User: Which surface of the Blumeria protein BgtE-5665 does this nanobody cover?

Target: MKTFQIASIVAVLSFLKPIVAKKLFYCGPAEVSVEHVDSVAKYLWTHKIWTYQSDHEGAFPHYYGESDYGELRKFPLLPSGFVWTFGSFNHYVVSNEKGDYIKLYYVGTDGTVECDIPRD

Starting nanobody: QVQLVESGGGLVQAGDSLRLSCAASGLTFSNSEMGWFRQAPGREREFVASISSSGSKTYGTDSVKGRFAISRDNAKNTMYLQMNSLKPEDTAVYYCAADENVDDGDYAFYWGQGTQVTVSS

This is the structural model for those sequences.
């Protein structure tokens, strides 16, 4: 049906729910997506510890510590929404394997700041 | 000046054991997570094992589990890798690494120069 090609584009646009704006928030100078934070928090547990190595930044995922939520690991976050694989970063996520502990940090010139991730 | 100096490498036969040491200076060893990496010719450097600053938590890649044991002595600023039941596939340059926590969430990462381990069949 000819309508499938044009109708697919139009039908997709017609059937799409309004695109909900990404939930964005500032963490230091950068605007970050809550969905991206949660994605990185889960992503880092899909790789073995120290899978990615960087001469200047260490190896990631990186052991961070123990908590009431179990083991915590650290992984760089790029505010752009791409997944970090090498190079410098100014943000990182700390999470447990279950995914019920997730923190975001910004490394600034005045030290490291925990960012408030808006929930709800 | 931070220095990580590996020792204990050498040529051995399959089934033999070796113990690697990494002597650290110029950093706060008790604030450092320590680890071993290895690189075989033509391959990417790979993680072998790591140990938390207190020594309470250790990790090892699957291919070395049950054969390699990492440990540390914070009084001597030294980390060890006990390598048992060595296989030709373990042949590599072994690197010590340190990730020093100099401030909450701020780290300084260092590499050693490496020690050769060669396992002949």
């Amino acid at each position: 049906m000819k309508t499938f090609q044009i109708a697919s584009i139009v039908a997709v646009l017609s059937f799409l729910k309004p695109i909900v704006a990404k939930k964005l928030f500032y963490c230091g100078p950068a605007e970050v997506s809550v969905e991206h934070v949660d994605s990185v928090a889960k992503y880092l547990w899909t790789h073995k510890i120290w899978t990615y190595q960087s001469d200047h930044e260490g190896a990631f995922p990186h052991y961070y510590g123990e908590s009431d939520y179990g083991e915590l690991r650290k992984f760089p976050l790029l505010p752009s929404g791409f997944v970090w694989t090498f190079g410098s970063f100014n943000h990182y996520v700390v999470s447990n394997e279950k995914g019920d502990y997730i923190k975001l940090y910004y490394v600034g010139t005045d030290g490291t700041v925990e960012c408030d991730i808006p929930r709800d | 000046q931070v220095q990580l100096v590996e020792s204990g490498g050498g040529l051995v036969q399959a089934g033999d054991s070796l113990r690697l040491s990494c002597a650290a200076s110029g950093l706060t060893f008790s604030n450092s997570e320590m680890g071993w990496f290895r690189q075989a010719p033509g391959r990417e450097r790979e993680f072998v094992a790591s140990i938390s600053s207190s020594g309470s938590k250790t990790y090892g890649t699957d291919s070395v589990k049950g054969r390699f044991a990492i440990s540390r002595d914070n009084a001597k600023n030294t980390m060890y890798l006990q390598m048992n039941s060595l296989k030709p596939e373990d042949t590599a340059v072994y690197y010590c690494a340190a990730d020093e926590n100099v401030d909450d969430g701020d780290y300084a990462f260092y590499w050693g120069q490496g020690t050769q381990v060669t396992v002949s069949s």

Expert: It covers several strands and their adjoining loops. The target's Ile49, Trp50 and Tyr63 offer hydrophobic surface to the nanobody's framework and CDR2, its Gly58 and His62 meet CDR3, and its Lys48 and Glu71 form salt bridges. Residues are numbered sequentially along each chain, without an antibody scheme. Every structure and outcome here is computed, and none is measured.

User: What happens on changing the binder's tyrosine 107 to serine?

Expert: Tyr107, in CDR3, only grazes the target's Lys74. Predicted binding is reduced. The mutant cannot be placed reliably on the target, and so light a contact does not explain the loss.

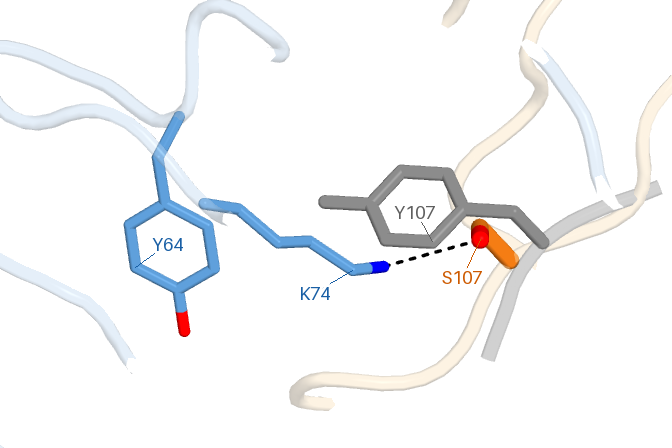
Tyrosine 107 to serine near the target's Tyr64 and Lys74, with the old side chain gray, the new one orange and target residues blue. Only one of the repeated predictions is pictured each time, with dashes for its possible hydrogen bonds; some don't hold up in repeat predictions, and the text doesn't count them.

User: And tyrosine 107 to phenylalanine?

Expert: This keeps the ring beside the target's Lys74 and removes the hydroxyl. It too reduces predicted binding, leaving the pose uncertain. A ring alone seems unable to stand in for tyrosine in this design.

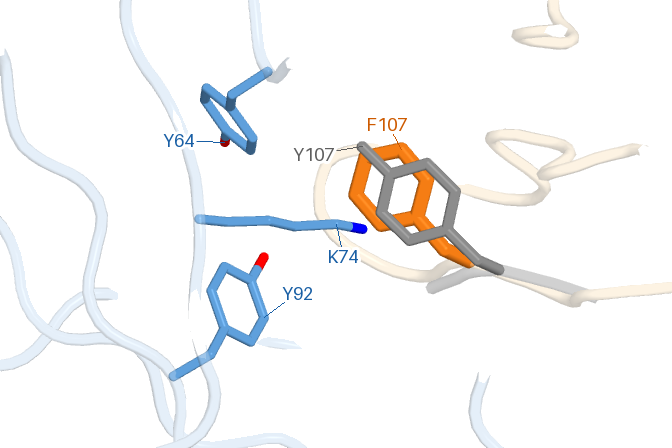
Tyrosine 107 to phenylalanine, with the target's Tyr64, Lys74 and Tyr92.

User: What about phenylalanine 109 to aspartate?

Expert: Phe109, also in CDR3, rests against the target's Gly58. Predicted binding is reduced, and no dependable pose emerges. A charged group is costly to shield from water, so it probably makes a poor replacement for a nonpolar ring here.

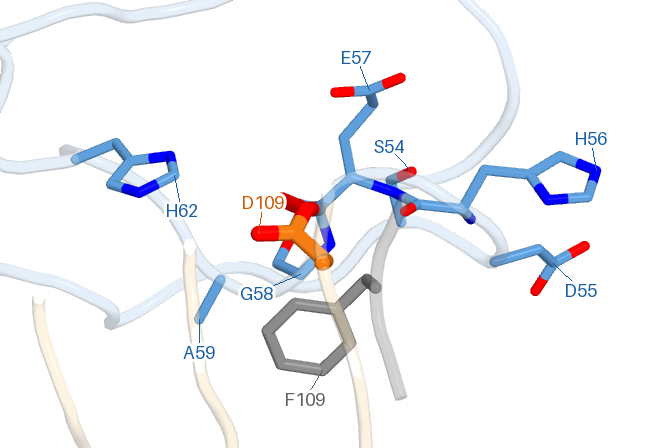
Phenylalanine 109 to aspartate, with the target's Ser54 through Ala59 and His62.

User: Suppose we change glutamate 33 to histidine and glycine 105 to leucine.

Expert: Glu33 in CDR1 lies against the target's Trp50 and His62, while Gly105 in CDR3 brushes its Lys74 and Val107. Together the edits reduce predicted binding. The mutant's placement is unclear, and neither edit can be singled out.

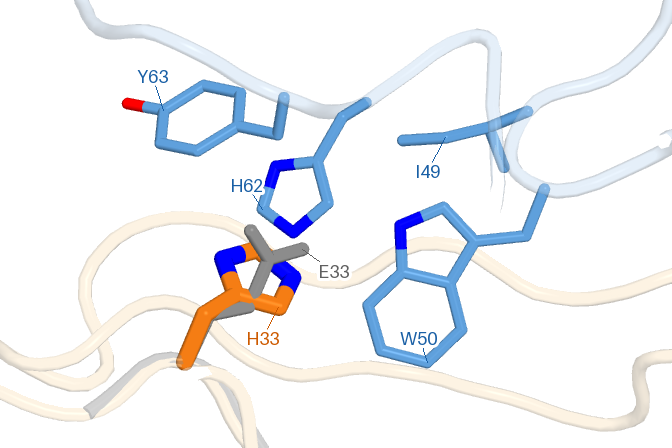
Glutamate 33 to histidine, overlaid on the earlier pose near the target's Trp50 and His62.

User: What does tyrosine 59 to glycine do?

Expert: Tyr59, in CDR2, contacts the target's Ile49, Tyr63 and Glu71, hydrogen bonding to the last. With glycine, predicted binding is reduced. There is no trustworthy pose, but removing the side chain presumably sacrifices both the packing and the bond.

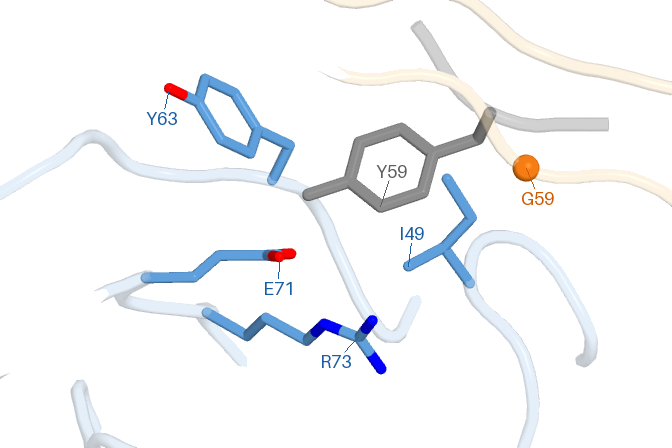
Tyrosine 59 to glycine, with the target's Ile49, Tyr63, Glu71 and Arg73.

User: How about tyrosine 59 to asparagine with phenylalanine 109 to methionine?

Expert: These replace one ring touching the target's Ile49, Tyr63 and Glu71 and another touching its Gly58. Predicted binding is reduced, with the complex poorly defined. Asparagine may be too small to fill tyrosine's place, though either edit could be responsible.

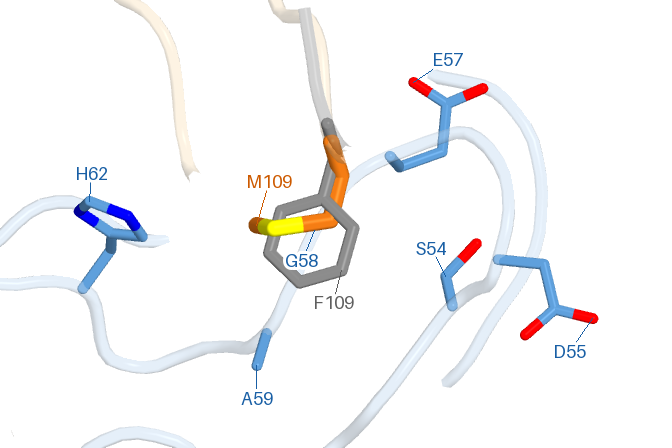
Phenylalanine 109 to methionine, overlaid on the earlier pose near the target's Gly58, Ala59 and His62.

User: What comes of aspartate 99 to methionine?

Expert: Asp99, in CDR3, touches and hydrogen bonds to the target's His62. Predicted binding is improved, making this mutant the best design so far. Met99 lies against the target's Trp50, Gly58, Ala59 and His62. The binder's Trp111 gains contact with the target's Gln53, while its Glu33 leaves the target's His62. A long, flexible, nonpolar chain probably fills this site well enough to outweigh the lost hydrogen bond.

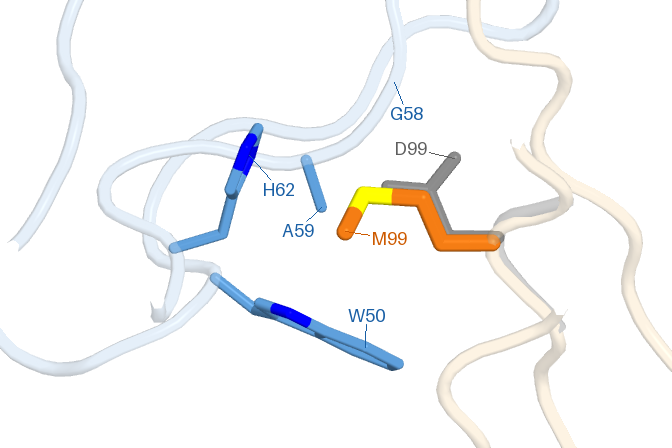
Aspartate 99 to methionine, with the old binder overlaid on the new pose near the target's Trp50, Gly58, Ala59 and His62.

User: Keeping Met99, what about serine 50 to histidine plus phenylalanine 109 to isoleucine?

Expert: The binder's Ser50, in CDR2, touches the target's Trp50. Phe109 now meets the target's Trp50, Gln53, Asp55, Gly58 and Ala59, with a hydrogen bond between its backbone and that of Asp55. Predicted binding is greatly reduced, and the pose is unresolved. Histidine may crowd the tryptophan, or isoleucine's branch near the backbone may fit badly.

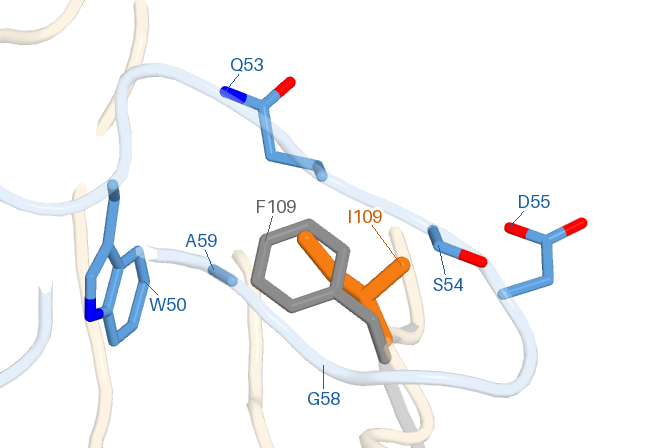
Phenylalanine 109 to isoleucine, overlaid on the earlier pose near the target's Trp50, Gln53 and Asp55.

User: And tyrosine 107 to serine together with phenylalanine 109 to leucine?

Expert: In the best design so far, Tyr107 leans on the target's His62, and Phe109 occupies the patch just described. This pair improves predicted binding, and both edits are carried forward. Ser107 hydrogen bonds to the backbone of the target's Glu57. Leu109 retains the backbone bond and the packing against the target's Trp50, Gln53, Gly58 and Ala59. The binder's Glu33 gains a hydrogen bond to that tryptophan, while its Trp111 loses the target's Gln53.

Neither edit can take sole credit. Since Ser107 alone is unfavorable in the starting design, its effect may depend on Met99 or Leu109.

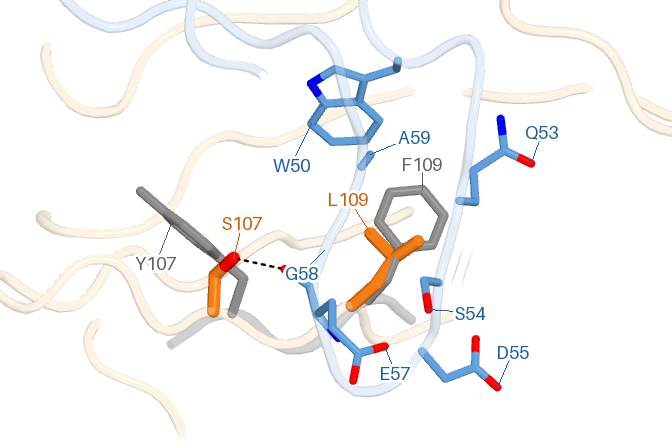
Phenylalanine 109 to leucine and tyrosine 107 to serine, with the target's Trp50, Gln53, Asp55 and Glu57.

User: What about tyrosine 59 to tryptophan?

Expert: Tyr59 still touches the target's Ile49 and Tyr63 and bonds to its Glu71. The edit reduces predicted binding. Trp59 keeps the first two contacts but loses Glu71, and the binder's Glu33 and Phe47 no longer lie against the target's Trp50. The larger ring likely cannot reproduce the hydroxyl's bond and shifts its neighbors.

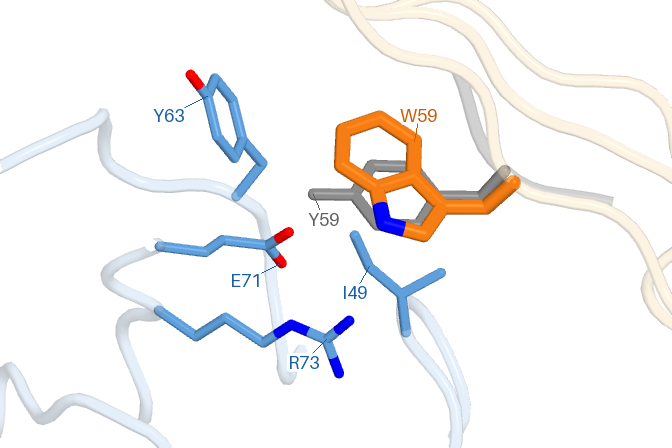
Tyrosine 59 to tryptophan, with the target's Ile49, Tyr63 and Glu71.

User: And tyrosine 59 to asparagine by itself?

Expert: The same contacts with the target's Ile49, Tyr63 and Glu71 are at stake. Predicted binding is sharply reduced. Of these, Asn59 keeps only Ile49, adding a hydrogen bond to the target's Arg73. The binder also loses the Ser107 bond and a salt bridge from its Lys57 to the target's Glu66. A new polar contact apparently cannot replace tyrosine's reach and aromatic surface.

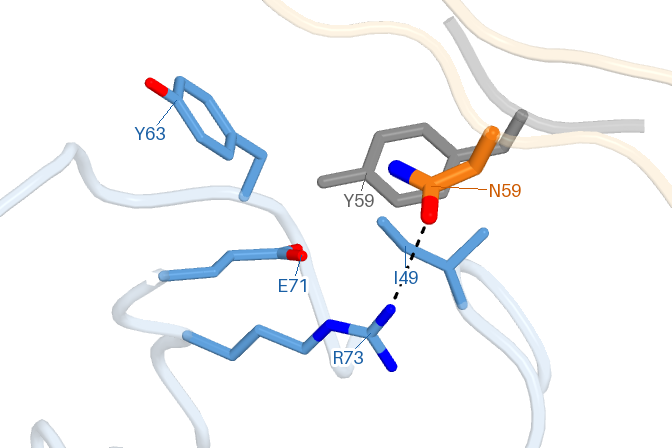
Tyrosine 59 to asparagine, with the target's Ile49, Tyr63, Glu71 and Arg73.

User: What if we change aspartate 104 to alanine and leucine 109 to alanine?

Expert: Asp104, in CDR3, skims the target's Val107 and Thr112, whereas Leu109 nestles against its Trp50, Gln53, Gly58 and Ala59. Predicted binding is greatly reduced, with no reliable placement. Losing leucine's bulk is the likelier cause, although this mutant cannot separate the edits.

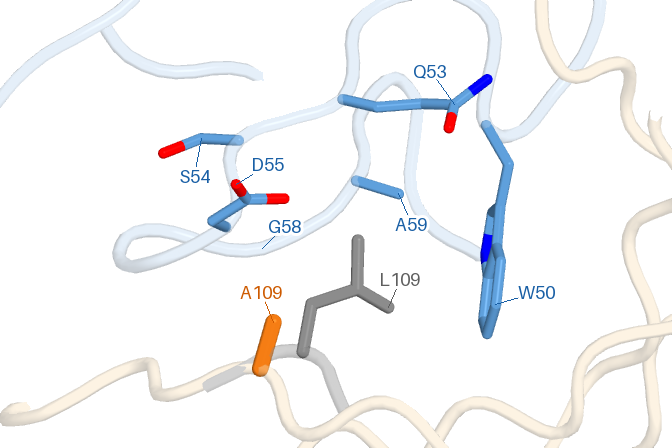
Leucine 109 to alanine, with the target's Trp50, Gln53, Gly58 and Ala59.

User: How do methionine 99 to valine and serine 107 to lysine fare together?

Expert: Met99 contacts the target's Trp50, Gly58, Ala59 and His62, and Ser107 bonds to the target's Glu57 backbone. The result is strongly reduced predicted binding and an uncertain pose. Valine may be too short to span its site, and lysine too long to mimic serine's bond; their shares are unknown.

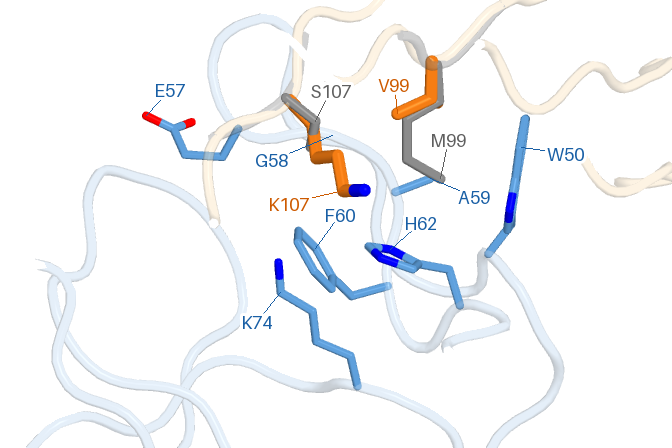
Serine 107 to lysine and methionine 99 to valine, overlaid on the earlier pose near the target's Trp50, Glu57 and His62.

User: What about aspartate 106 to lysine?

Expert: Asp106, in CDR3, makes only glancing contact with the target's His56. Predicted binding is improved, so Lys106 joins the best design so far. It lies against the target's Val107, and the binder's Trp111 regains the target's Gln53. The binder's Lys57 loses its salt bridge to the target's Glu66 and its packing against Glu71. Lysine forms no salt bridge at 106, so the gain may come from its hydrocarbon stem or from removing a negative charge from an acidic loop.

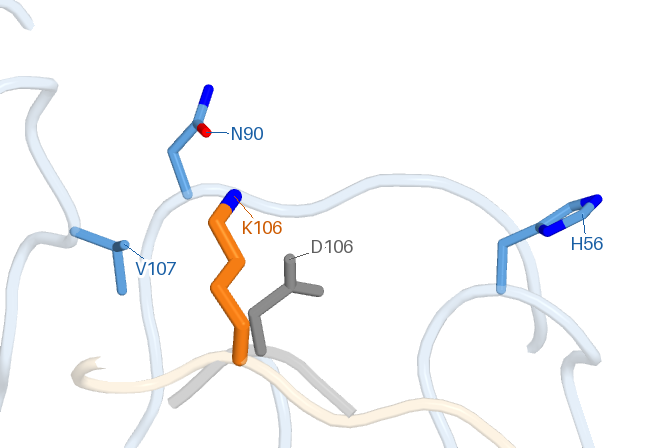
Aspartate 106 to lysine, with the target's His56, Asn90 and Val107.

User: And methionine 99 to arginine?

Expert: Met99 still sits among the target's Trp50, Gly58, Ala59 and His62. With arginine, predicted binding is greatly reduced and no clear pose is found. Arginine has length, but its bulky charged tip probably suits this largely nonpolar site poorly.

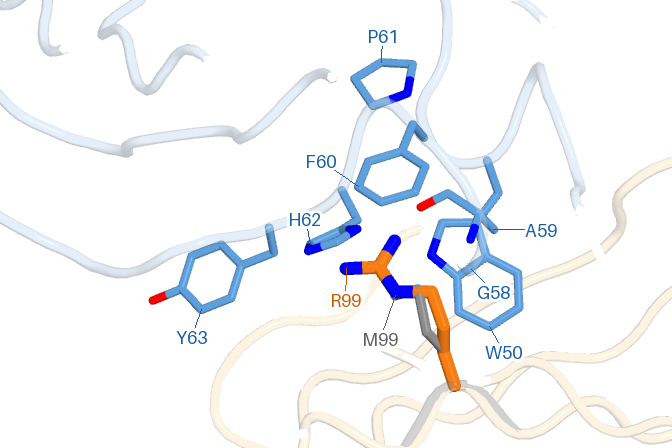
Methionine 99 to arginine, overlaid on the earlier pose near the target's Trp50, Gly58, Ala59 and His62.

User: What does serine 52 to lysine do?

Expert: Ser52, in CDR2, touches the target's Tyr63. Predicted binding is much reduced. Lys52 keeps that contact and adds a hydrogen bond to it, but the binder's Lys57 loses the same tyrosine, its Ser107 loses the bond to the target's Glu57, and its Leu109 leaves the target's Trp50. The longer chain seems to gain a local bond by disturbing the wider interface.

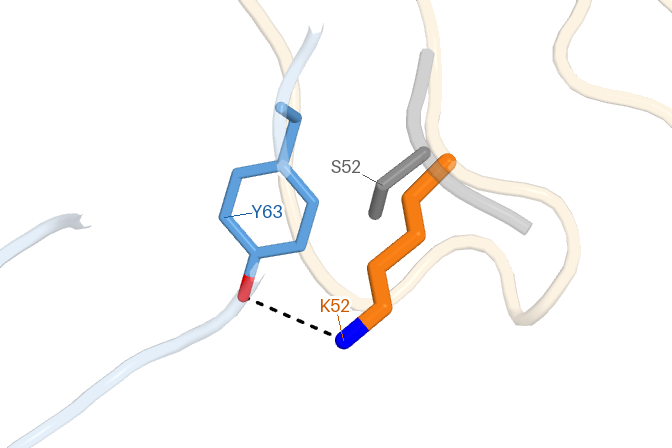
Serine 52 to lysine, beside the target's Tyr63.

User: How about serine 50 to isoleucine with serine 56 to glycine?

Expert: Both CDR2 serines make light contact at this point, Ser50 with the target's Ile49 and Trp50, and Ser56 with its Tyr63. The pair greatly reduces predicted binding. Ile50 presses against the target's Ile49 and Trp50, but the binder's Phe47 loses both, and its Tyr59 loses the target's Tyr63. Gly56 has no consistent partner. Isoleucine may displace useful framework packing, though glycine could also loosen the loop.

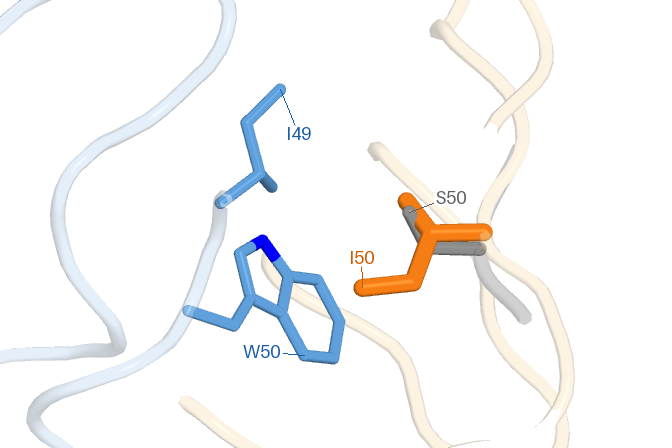
Serine 50 to isoleucine, with the target's Ile49 and Trp50.

User: And aspartate 104 to alanine by itself?

Expert: Asp104 now hydrogen bonds through its backbone to the target's Thr112. Predicted binding is essentially unchanged, and the edit is not kept. Ala104 makes the same bond, which likely explains the tolerance, and the binder's Lys57 regains its salt bridge to the target's Glu66. This points to the loss of Leu109 as the main problem in the double alanine mutant, although that design lacks Lys106.

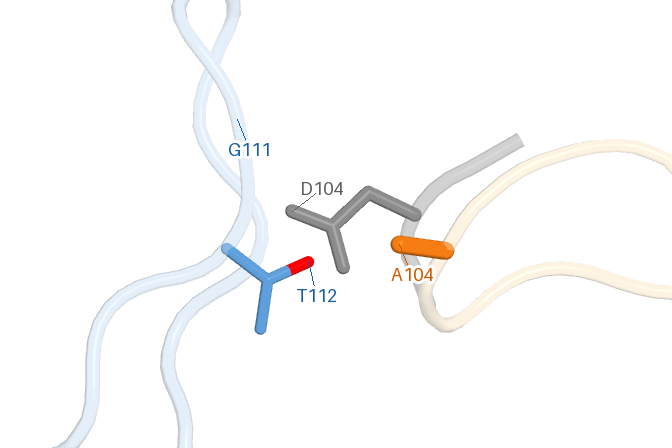
Aspartate 104 to alanine, with the target's Gly111 and Thr112.

User: Which design is best overall?

Expert: It combines aspartate 99 to methionine, aspartate 106 to lysine, tyrosine 107 to serine and phenylalanine 109 to leucine, all in CDR3. Predicted binding is greatly improved over the start, and the interface is modelled with confidence.

Its sequence is: QVQLVESGGGLVQAGDSLRLSCAASGLTFSNSEMGWFRQAPGREREFVASISSSGSKTYGTDSVKGRFAISRDNAKNTMYLQMNSLKPEDTAVYYCAAMENVDDGKSALYWGQGTQVTVSS

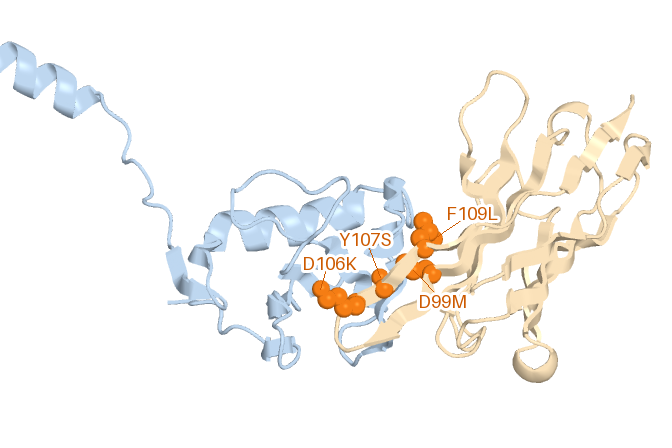
The whole final complex, with the target pale blue, the binder pale orange and side chains that differ from the start as orange spheres.

User: So what does this target want from a binder?

Expert: The predictions favor nonpolar coverage of the target's Trp50, Gly58 and Ala59, supplied by the binder's long, flexible Met99 and its Leu109. The framework's Phe37, Phe47 and Trp111 extend that coverage across the target's Ile49, Trp50 and Gln53. At binder position 59 they favor tyrosine, whose ring meets the target's Ile49 and Tyr63 and whose hydroxyl can reach Glu71, the salt bridge partner of the binder's Lys57. In this setting they also favor Lys106 and a small hydrogen bonding Ser107, while binder positions 104 and 105 bond through their backbones.

They argue against charge at binder positions 99 and 109, against replacing Tyr59, and against a long side chain at 52. Paired edits suggest, less firmly, avoiding short side chains at 99 and 109 and bulk at 50. A new contact can come at the expense of existing ones, so each edit is best judged across the whole interface.